Interviewer: The target is a xylose isomerase-like TIM barrel domain-containing protein.

Target sequence: MFKYSVSNWIYGDEKLEDTMKRLSKFGFDGVELMGEPDFYDPGEVNSLCEKYGLGVLSIAGIYTKGRDLSHPDESERKSAKDYLKKCIDFAVKVKTDVIVVVPTEVGRTKPCEDLSKWLDESKRQFDFAVESLKEVAPYAESKGVFLAIEPINRYETFLINTAEEAMKLCEAVGSPAMKIHLDTFHMNIEEKNFYDPFIMVKDLLVNVHIADSNRQAVGYGHTDFRSMVKALKEINYQRALALEPLPPVPNPYLAVKLGLYRELWDEYAKVSIERLKKLEEEV

Starting binder: MFENAPPEARRAGDEQVALAAEIARGEGDPNAAFARYLDLLEEFQRVAPDDLKSLKFLSDIGVYALDMATDPAVRERGKALLDAVDRHVEDRRR

Predicted starting complex, target first:
């Protein structure tokens, strides 16, 4: 039986309690908190979870400048490792065990400016990501926290785009804390179907992001969620499906940061969980 | 928003949010809106250099707004100023 959550970064600066009221109203099991430990008092988070009968089911790491585990500059990688350790401490305090990790800054789509060096630089920066994760993974292990690698599409990163590449990264790091997260929006670009990647990652899969092919609510696009549910049932997946839909505007990241299109927040959450639960029953 | 900022900084921040909203919706000239956004960011940082939460927020939405700008001079200025604000916030957080 799947757990259902929403990644709260999509609600901009909305107060956490108002988010939890929405999630409780629509029958969600919990929230995925954005990886900004300094924005939250863990005691308040835990009190709100108890009040509304919800859990924190994962942490969505936020990979802006200074949070790039693969960066060629050692000081940038150190900053990213420090950030990830803070997220691990935060996860423990809010009683969750999954952190979603993108090993580059999101939006860094080239390993270097000189295209003739692309392949060599990609290999070198892959090795930097492995080195960074090897340093942090023992800390994650000691705290019982999983670092779940998220492949994202080629227009947002050059490094890890597919489930297969995420598995290679996890294998190279060699820690039991290394896990995998899959995102259906990104898979629309990078994967051949919505069945095989879930079967490939199997027991490594600890979190899933849900948005349709146009990044809107389930059913507003053409993503094959039925095949995904078949695969998830086959592997006995029992963790979160975290909703991550965005408004249909030219720059949806800016729009959600500003809290625009709030009228879609309830609609997208309600429609998506209802349609996913129906698929879970039918398949 | 900006409720802990001095009135002058709060006014600048409120206008920045309005400009960013126009940019997000694809309304108007994004180069002009972003250039004004950057002017206001300099003002906010000068008036309220210790309001790190607000400066981080304004820098973050500034990065997304930069993606909509096409004028090379505006983009170059934006990259430089946003990087400088990020360094300022990071240096003060210790």
């Amino acid at each position: 039986m799947f757990k259902y959550s929403v990644s709260n970064w999509i609600y901009g600066d909305e107060k956490l309690e108002d988010t939890m009221k929405r999630l409780s109203k629509f029958g969600f099991d919990g929230v995925e908190l954005m990886g900004e430990p300094d924005f939250y008092d863990p005691g308040e988070v835990n009190s709100l979870c108890e009040k509304y009968g919800l859990g924190v089911l994962s942490i969505a790491g936020i990979y802006t400048k200074g949070r790039d585990l693969s960066h060629p500059d050692e000081s940038e990688r150190k900053s990213a490792k420090d950030y990830l350790k803070k997220c691990i401490d935060f996860a423990v305090k809010v009683k969750t065990d999954v952190i979603v990790v993108v090993p580059t800054e999101v939006g860094r789509t080239k390993p270097c400016e000189d295209l003739s060096k692309w392949l060599d630089e990609s290999k070198r920066q892959f090795d930097f990501a492995v080195e960074s994760l090897k340093e942090v993974a023992p800390y994650a292990e000691s705290k019982g926290v999983f670092l779940a690698i998220e492949p994202i599409n080629r227009y947002e990163t050059f490094l890890i785009n597919t489930a297969e590449e995420a598995m290679k990264l996890c294998e190279a790091v060699g820690s039991p804390a290394m896990k995998i997260h899959l995102d259906t929006f990104h898979m629309n670009i990078e994967e051949k179907n919505f069945y095989d990647p879930f079967i490939m990652v199997k027991d490594l899969l600890v979190n899933v992001h849900i948005a349709d092919s146009n990044r809107q609510a389930v059913g507003y696009g053409h993503t094959d969620f039925r095949s995904m549910v078949k695969a998830l049932k086959e592997i006995n997946y029992q963790r979160a499906l975290a909703l991550e839909p965005l408004p249909p505007v030219p720059n949806p990241y800016l729009a959600v940061k500003l809290g625009l299109y709030r009228e879609l927040w309830d609609e997208y959450a309600k429609v998506s969980i209802e349609r996913l639960k129906k698929l879970e029953e039918e398949v | 928003m900006f409720e802990n900022a001095p009135p002058e900084a709060r006014r600048a921040g409120d206008e920045q949010v309005a400009l960013a909203a126009e940019i997000a919706r694809g309304e108007g000239d994004p180069n002009a809106a972003f250039a004004r956004y950057l002017d206001l960011l300099e003002e906010f940082q000068r008036v309220a250099p210790d309001d790190l939460k607000s400066l981080k927020f304004l820098s973050d939405i500034g990065v997304y707004a930069l993606d909509m700008a096409t004028d090379p001079a505006v983009r170059e200025r934006g990259k430089a100023l946003l990087d400088a604000v990020d360094r300022h916030v990071e240096d003060r957080r210790r």

Designer: Every structure and outcome here is computed, and none is measured.

Interviewer: What is the expected effect of A20L+I23E on binding?

Designer: It is expected to weaken it. On the binder's first helix, A20 sits against target L254 and L258, and I23 against L254. The mutant cannot be placed reliably, but added bulk or a charge beside these leucines could be responsible.

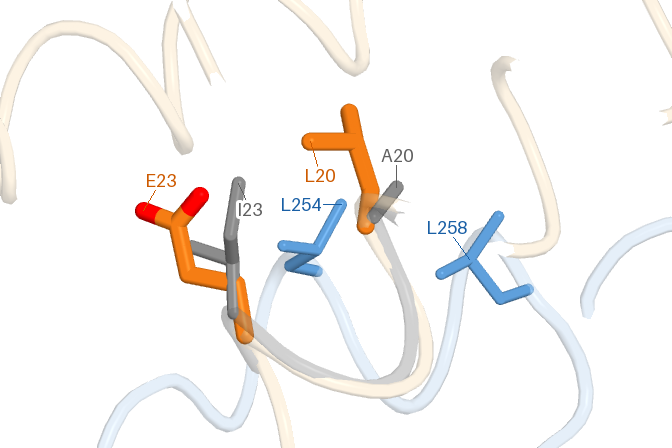
A20L+I23E near target L254 and L258, with old side chains gray, new ones orange and target residues blue. These views use one predicted model apiece and draw its polar contacts as dashes; the text goes by what most predictions agree on, which may be fewer bonds.

Interviewer: In the model, does Y64L+D83Y tighten or loosen the complex?

Designer: It loosens the modelled complex. On helix 3, L64 keeps the tyrosine's backbone hydrogen bond to target N251 and its contacts with Y253 and L254, and adds K257. On helix 4, Y83 merely rests against target K65, where aspartate makes a salt bridge. Losing either that charge pair or the aromatic ring at 64 may matter.

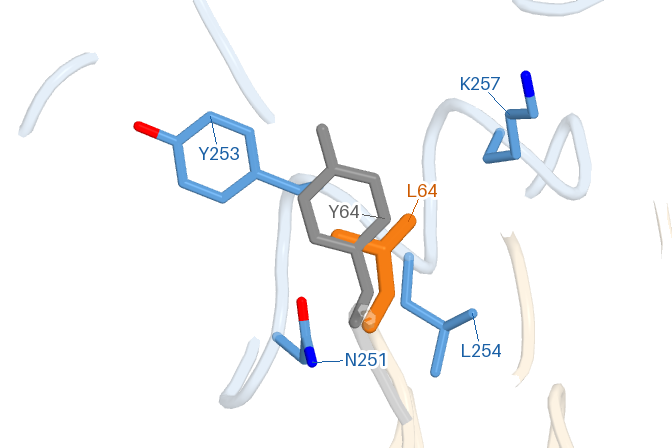
Y64L with target N251, Y253, L254 and K257.

Interviewer: Consider I61M+D83N. Does it raise, lower or preserve binding?

Designer: It lowers predicted binding sharply, leaving no dependable pose. I61 on helix 3 lies against target L254, K257 and L258. The longer methionine may fit poorly there, while asparagine lacks the charge to pair with target K65.

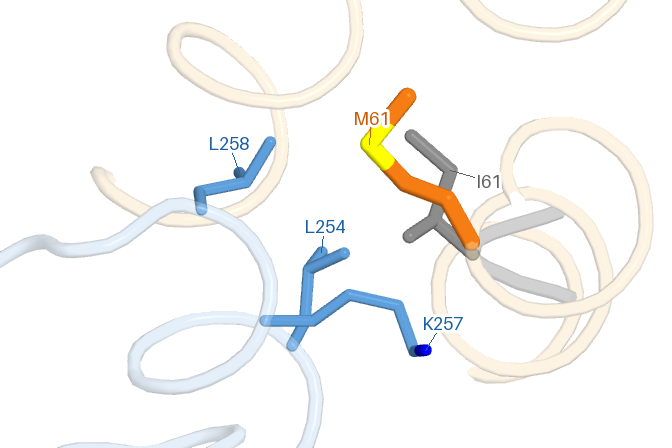
I61M with target L254, K257 and L258.

Interviewer: Does D83E+D86T bind more tightly or more loosely than the best design so far?

Designer: Far more loosely, by prediction, and its placement is uncertain. D83 pairs with target K65, and D86 grazes it. Glutamate keeps the charge, so its extra length or the lost acid at 86 may be the trouble.

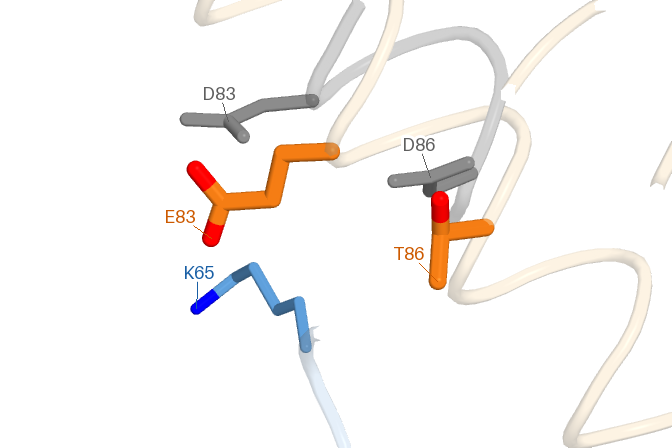
D83E+D86T with target K65.

Interviewer: Would V17W+I61D compromise the binder's hold?

Designer: Unlikely; the predicted hold stays about the same. V17 only brushes target L258, whereas W17 hydrogen bonds to its backbone and lies against L258 and L260. D61 keeps target L254, gives up L258 and forms a salt bridge with K257. Binder Y64 also reaches target K257, but I23 leaves L254. Gains and losses may cancel, and the starting design stays.

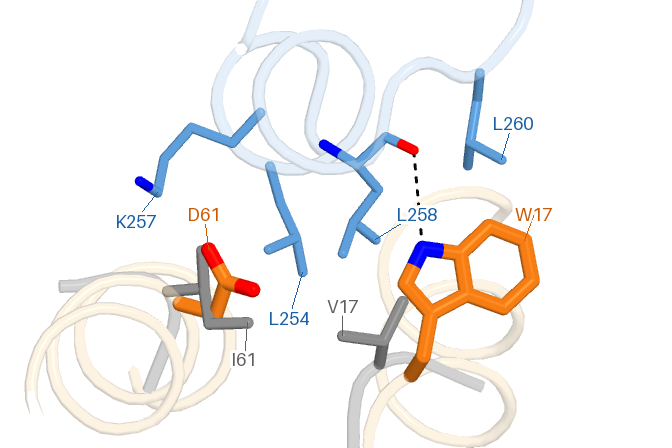
V17W+I61D with target L254, K257, L258 and L260.

Interviewer: What should A65G+M68I do to binding?

Designer: It is predicted to diminish it, with no clear pose. Binder A65 skims target L254, and M68 leans on target N251. Glycine and the branched isoleucine both suit helices less well, which could unsettle helix 3.

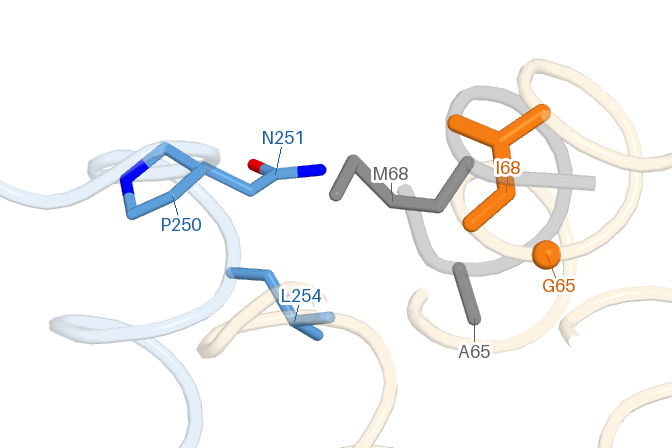
A65G+M68I with target P250, N251 and L254.

Interviewer: Does A20H+I23W tighten or loosen the complex?

Designer: It loosens the computed complex greatly, and no arrangement is trustworthy. Rings replace the alanine and isoleucine that meet target L254, so crowding is a plausible cause.

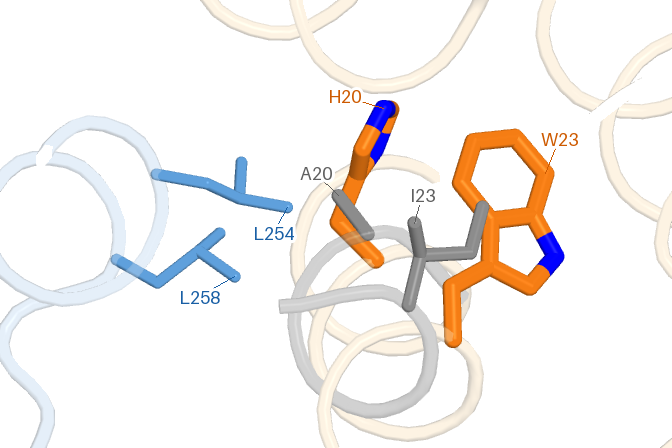
A20H+I23W with target L254 and L258.

Interviewer: Does D67S+D83N raise, lower or preserve binding?

Designer: It lowers predicted binding steeply, and the binder's position is unresolved. D67 has only a glancing contact with target N251, so I suspect the lost charge opposite target K65, though both acids go together.

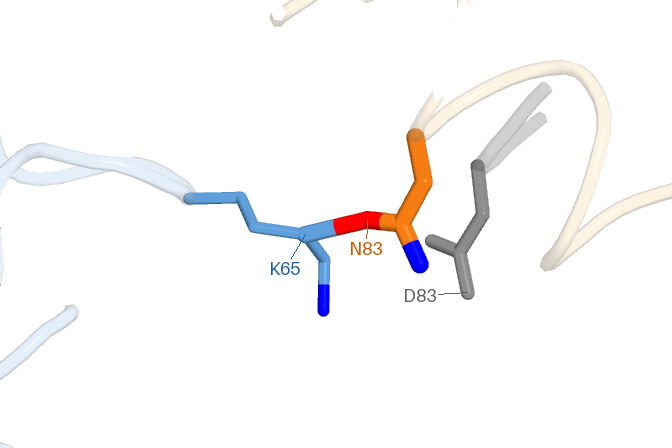
D83N with target K65.

Interviewer: Is M1Q+A24L a tighter or looser binder?

Designer: Neither; it is predicted to bind about as well. Q1, like methionine, just brushes target D13. L24 keeps contact with target N251, L254 and A255 but loses alanine's backbone hydrogen bond to N251, and binder I23 leaves L254. Possibly in compensation, binder K53 meets target F39, and binder K56 bonds with target E36 and T64. Neither mutation is kept.

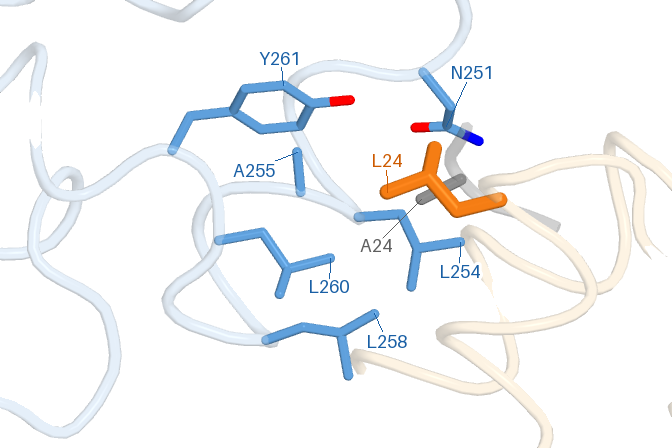
A24L with target N251, L254, A255, L258, L260 and Y261.

Interviewer: Would M1R+R25V compromise the hold?

Designer: Unlikely; the predicted hold tightens, making this the best design so far. In the binder's opening loop, R1 turns a faint contact with target D13 into a salt bridge. V25 rests against target Y261 as arginine does, but offers the ring a compact, nonpolar partner. Either could supply the gain, and both carry forward.

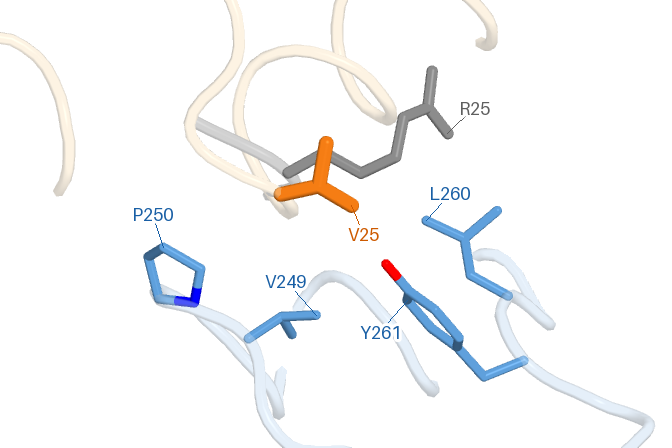
R25V with target V249, P250, L260 and Y261.

Interviewer: What is the expected effect of A21L+A24I?

Designer: Much weaker binding is expected, and the binder shifts. Position 21 moves from target L260 to L258, while I24 keeps only L254, losing A255 and the backbone bond to N251. Binder A20 leaves target L258, V25 leaves Y261, and Y64 loses its bond to N251. New contacts from binder R1, K53 and K56 apparently cannot compensate. The added bulk probably displaces helix 1.

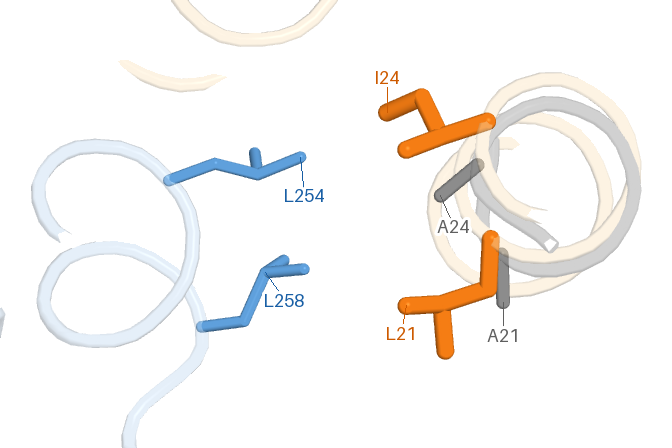
A21L+A24I with target L254 and L258, the old binder laid onto the new pose.

Interviewer: Does E43R+I61A tighten or loosen the complex?

Designer: It tightens the modelled complex, and both mutations are kept. Position 43, on helix 2, has no lasting target contact either way. A61 only skims target L254 and K257, yet binder F57 now lies against K257 and D60 forms a salt bridge with it. Alanine may give that lysine room, although E43R could act indirectly. Binder K56 also nears the like-charged target R67.

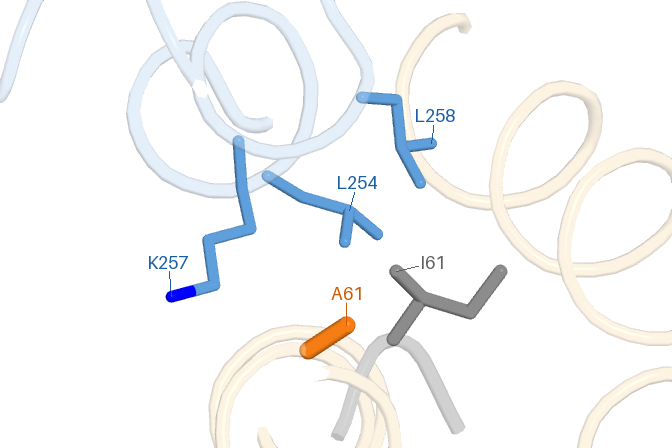
I61A with target L254, K257 and L258.

Interviewer: Consider A20L+D83N. Is binding raised, lowered or preserved?

Designer: Greatly lowered, in the prediction. L20 meets target L254 and L258 just as alanine does, but N83 lets go of target K65. Binder D60 also loses its salt bridge to target K257, and binder K56 moves away from target R67. Leucine may wedge the surfaces apart, though D83N could equally be responsible.

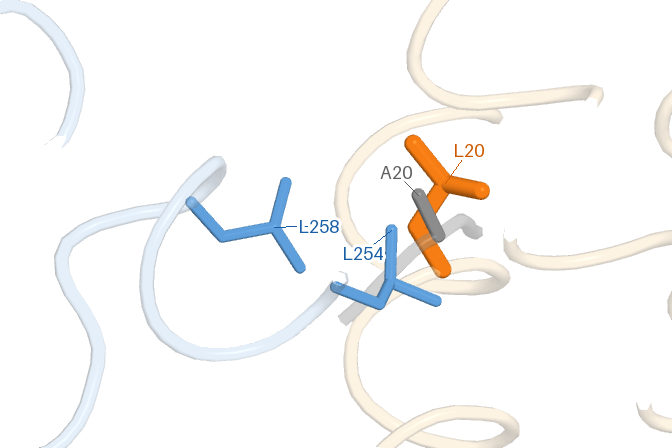
A20L with target L254 and L258.

Interviewer: Does V25F+D60N bind more tightly or more loosely?

Designer: The prediction is far more loosely, without a credible pose. Phenylalanine may fit awkwardly where V25 meets target Y261. Neutralizing D60 removes a like charge near target E36, but also rules out its salt bridge with target K257.

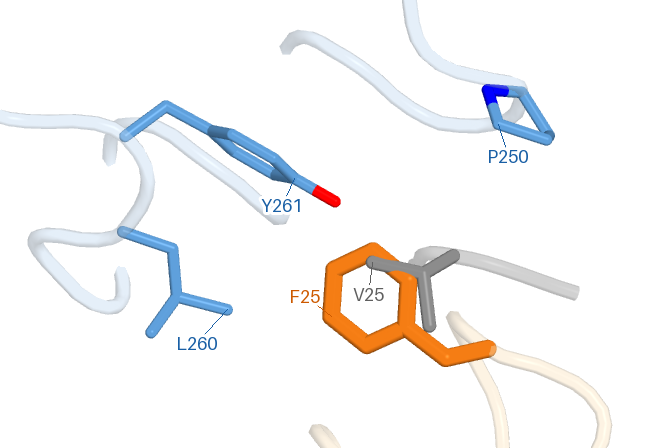
V25F with target P250, L260 and Y261.

Interviewer: Would F57V+D86N compromise the hold?

Designer: Yes, severely, according to the model. V57 touches target F39 instead of K257. N86 goes from a faint contact to a hydrogen bond with the backbone of target K65, and binder R93 gains one to target K86. Losing the ring against K257, or an acid near K65, may outweigh these additions.

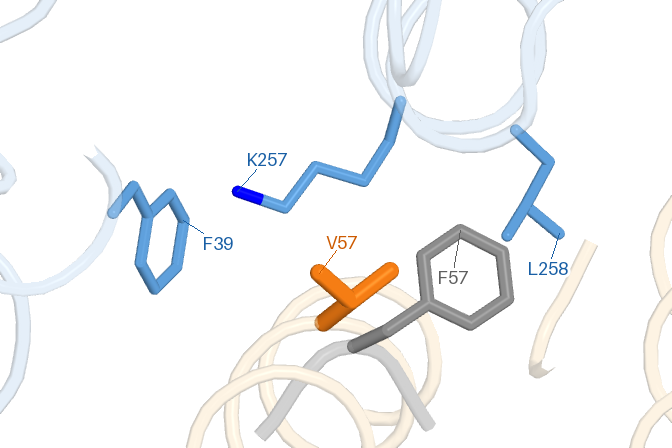
F57V with target F39, K257 and L258.

Interviewer: What is expected of Q45L+M68D?

Designer: It is expected to enhance binding, and becomes the best design so far. Position 45, on helix 2, makes no steady target contact before or after. D68 hydrogen bonds to target N251, where methionine only leans, and a polar partner plausibly suits that amide. Binder D60 also settles against target K257, and binder K56 leaves target R67. Neither mutation can take sole credit.

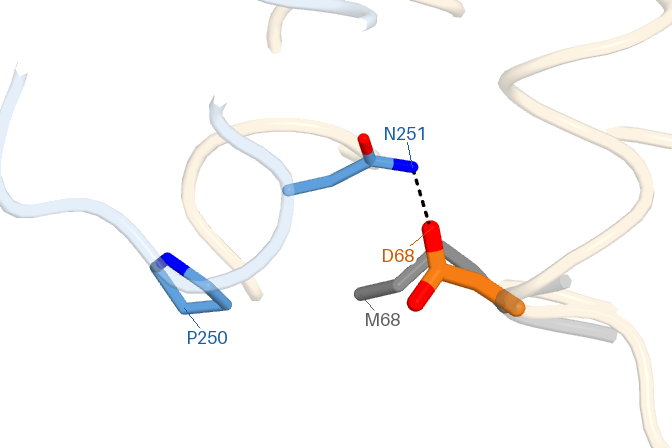
M68D with target P250 and N251.

Interviewer: Does A20V+A21N tighten or loosen the complex?

Designer: It loosens the predicted complex greatly. V20 still meets target L254 and L258, and N21 presses on target L260, which alanine only grazes. Binder K53 and K56 gain contacts, though K56 again nears target R67. The contacts don't explain so large a drop; crowding or weaker helix formation might.

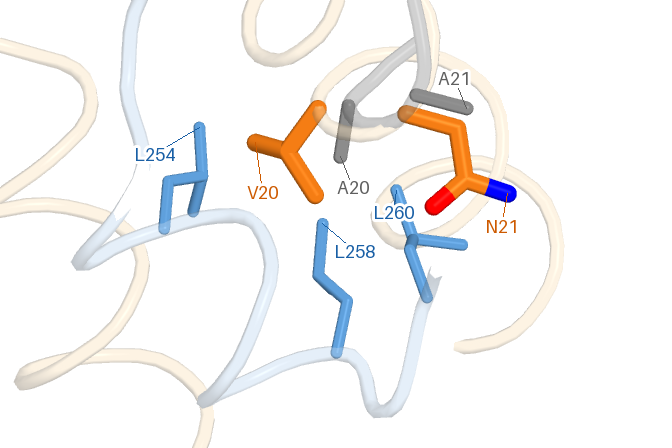
A20V+A21N with target L254, L258 and L260.

Interviewer: Which design is best overall?

Designer: The one carrying M1R+R25V+E43R+Q45L+I61A+M68D. It is predicted to bind far better than the start, with a confidently modelled interface.

Final binder: RFENAPPEARRAGDEQVALAAEIAVGEGDPNAAFARYLDLLERFLRVAPDDLKSLKFLSDAGVYALDDATDPAVRERGKALLDAVDRHVEDRRR

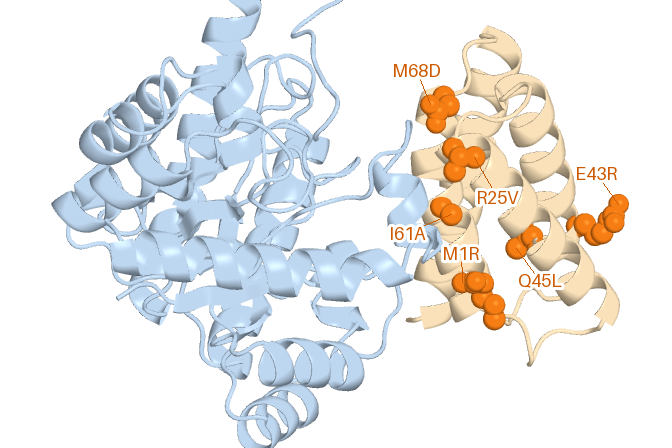
The final complex, with the target pale blue, the binder pale orange and side chains that differ from the start as orange spheres.

Interviewer: What does this target want from a binder?

Designer: The predictions favor a close fit of helices 1 and 3 against target residues 251 to 261, though paired mutations leave individual roles uncertain. Around target L254, A255 and L258, they favor binder alanines at 20, 21 and 24, with nonpolar I23. Leucine is tolerated at 24, but every mutant enlarging 20 or 21 fares worse. Compact V25 suits target Y261.

Target K257 appears to want aromatic F57 and acidic D60 from the binder, with a small residue at 61. Binder Y64 covers target Y253, L254 and K257, and joins A24 and D68 in hydrogen bonding to target N251. Farther out, the predictions favor binder D83 opposite target K65, and possibly R1 near target D13. They argue against crowding helix 1, weakening the helices or removing the acids that face the target's lysines.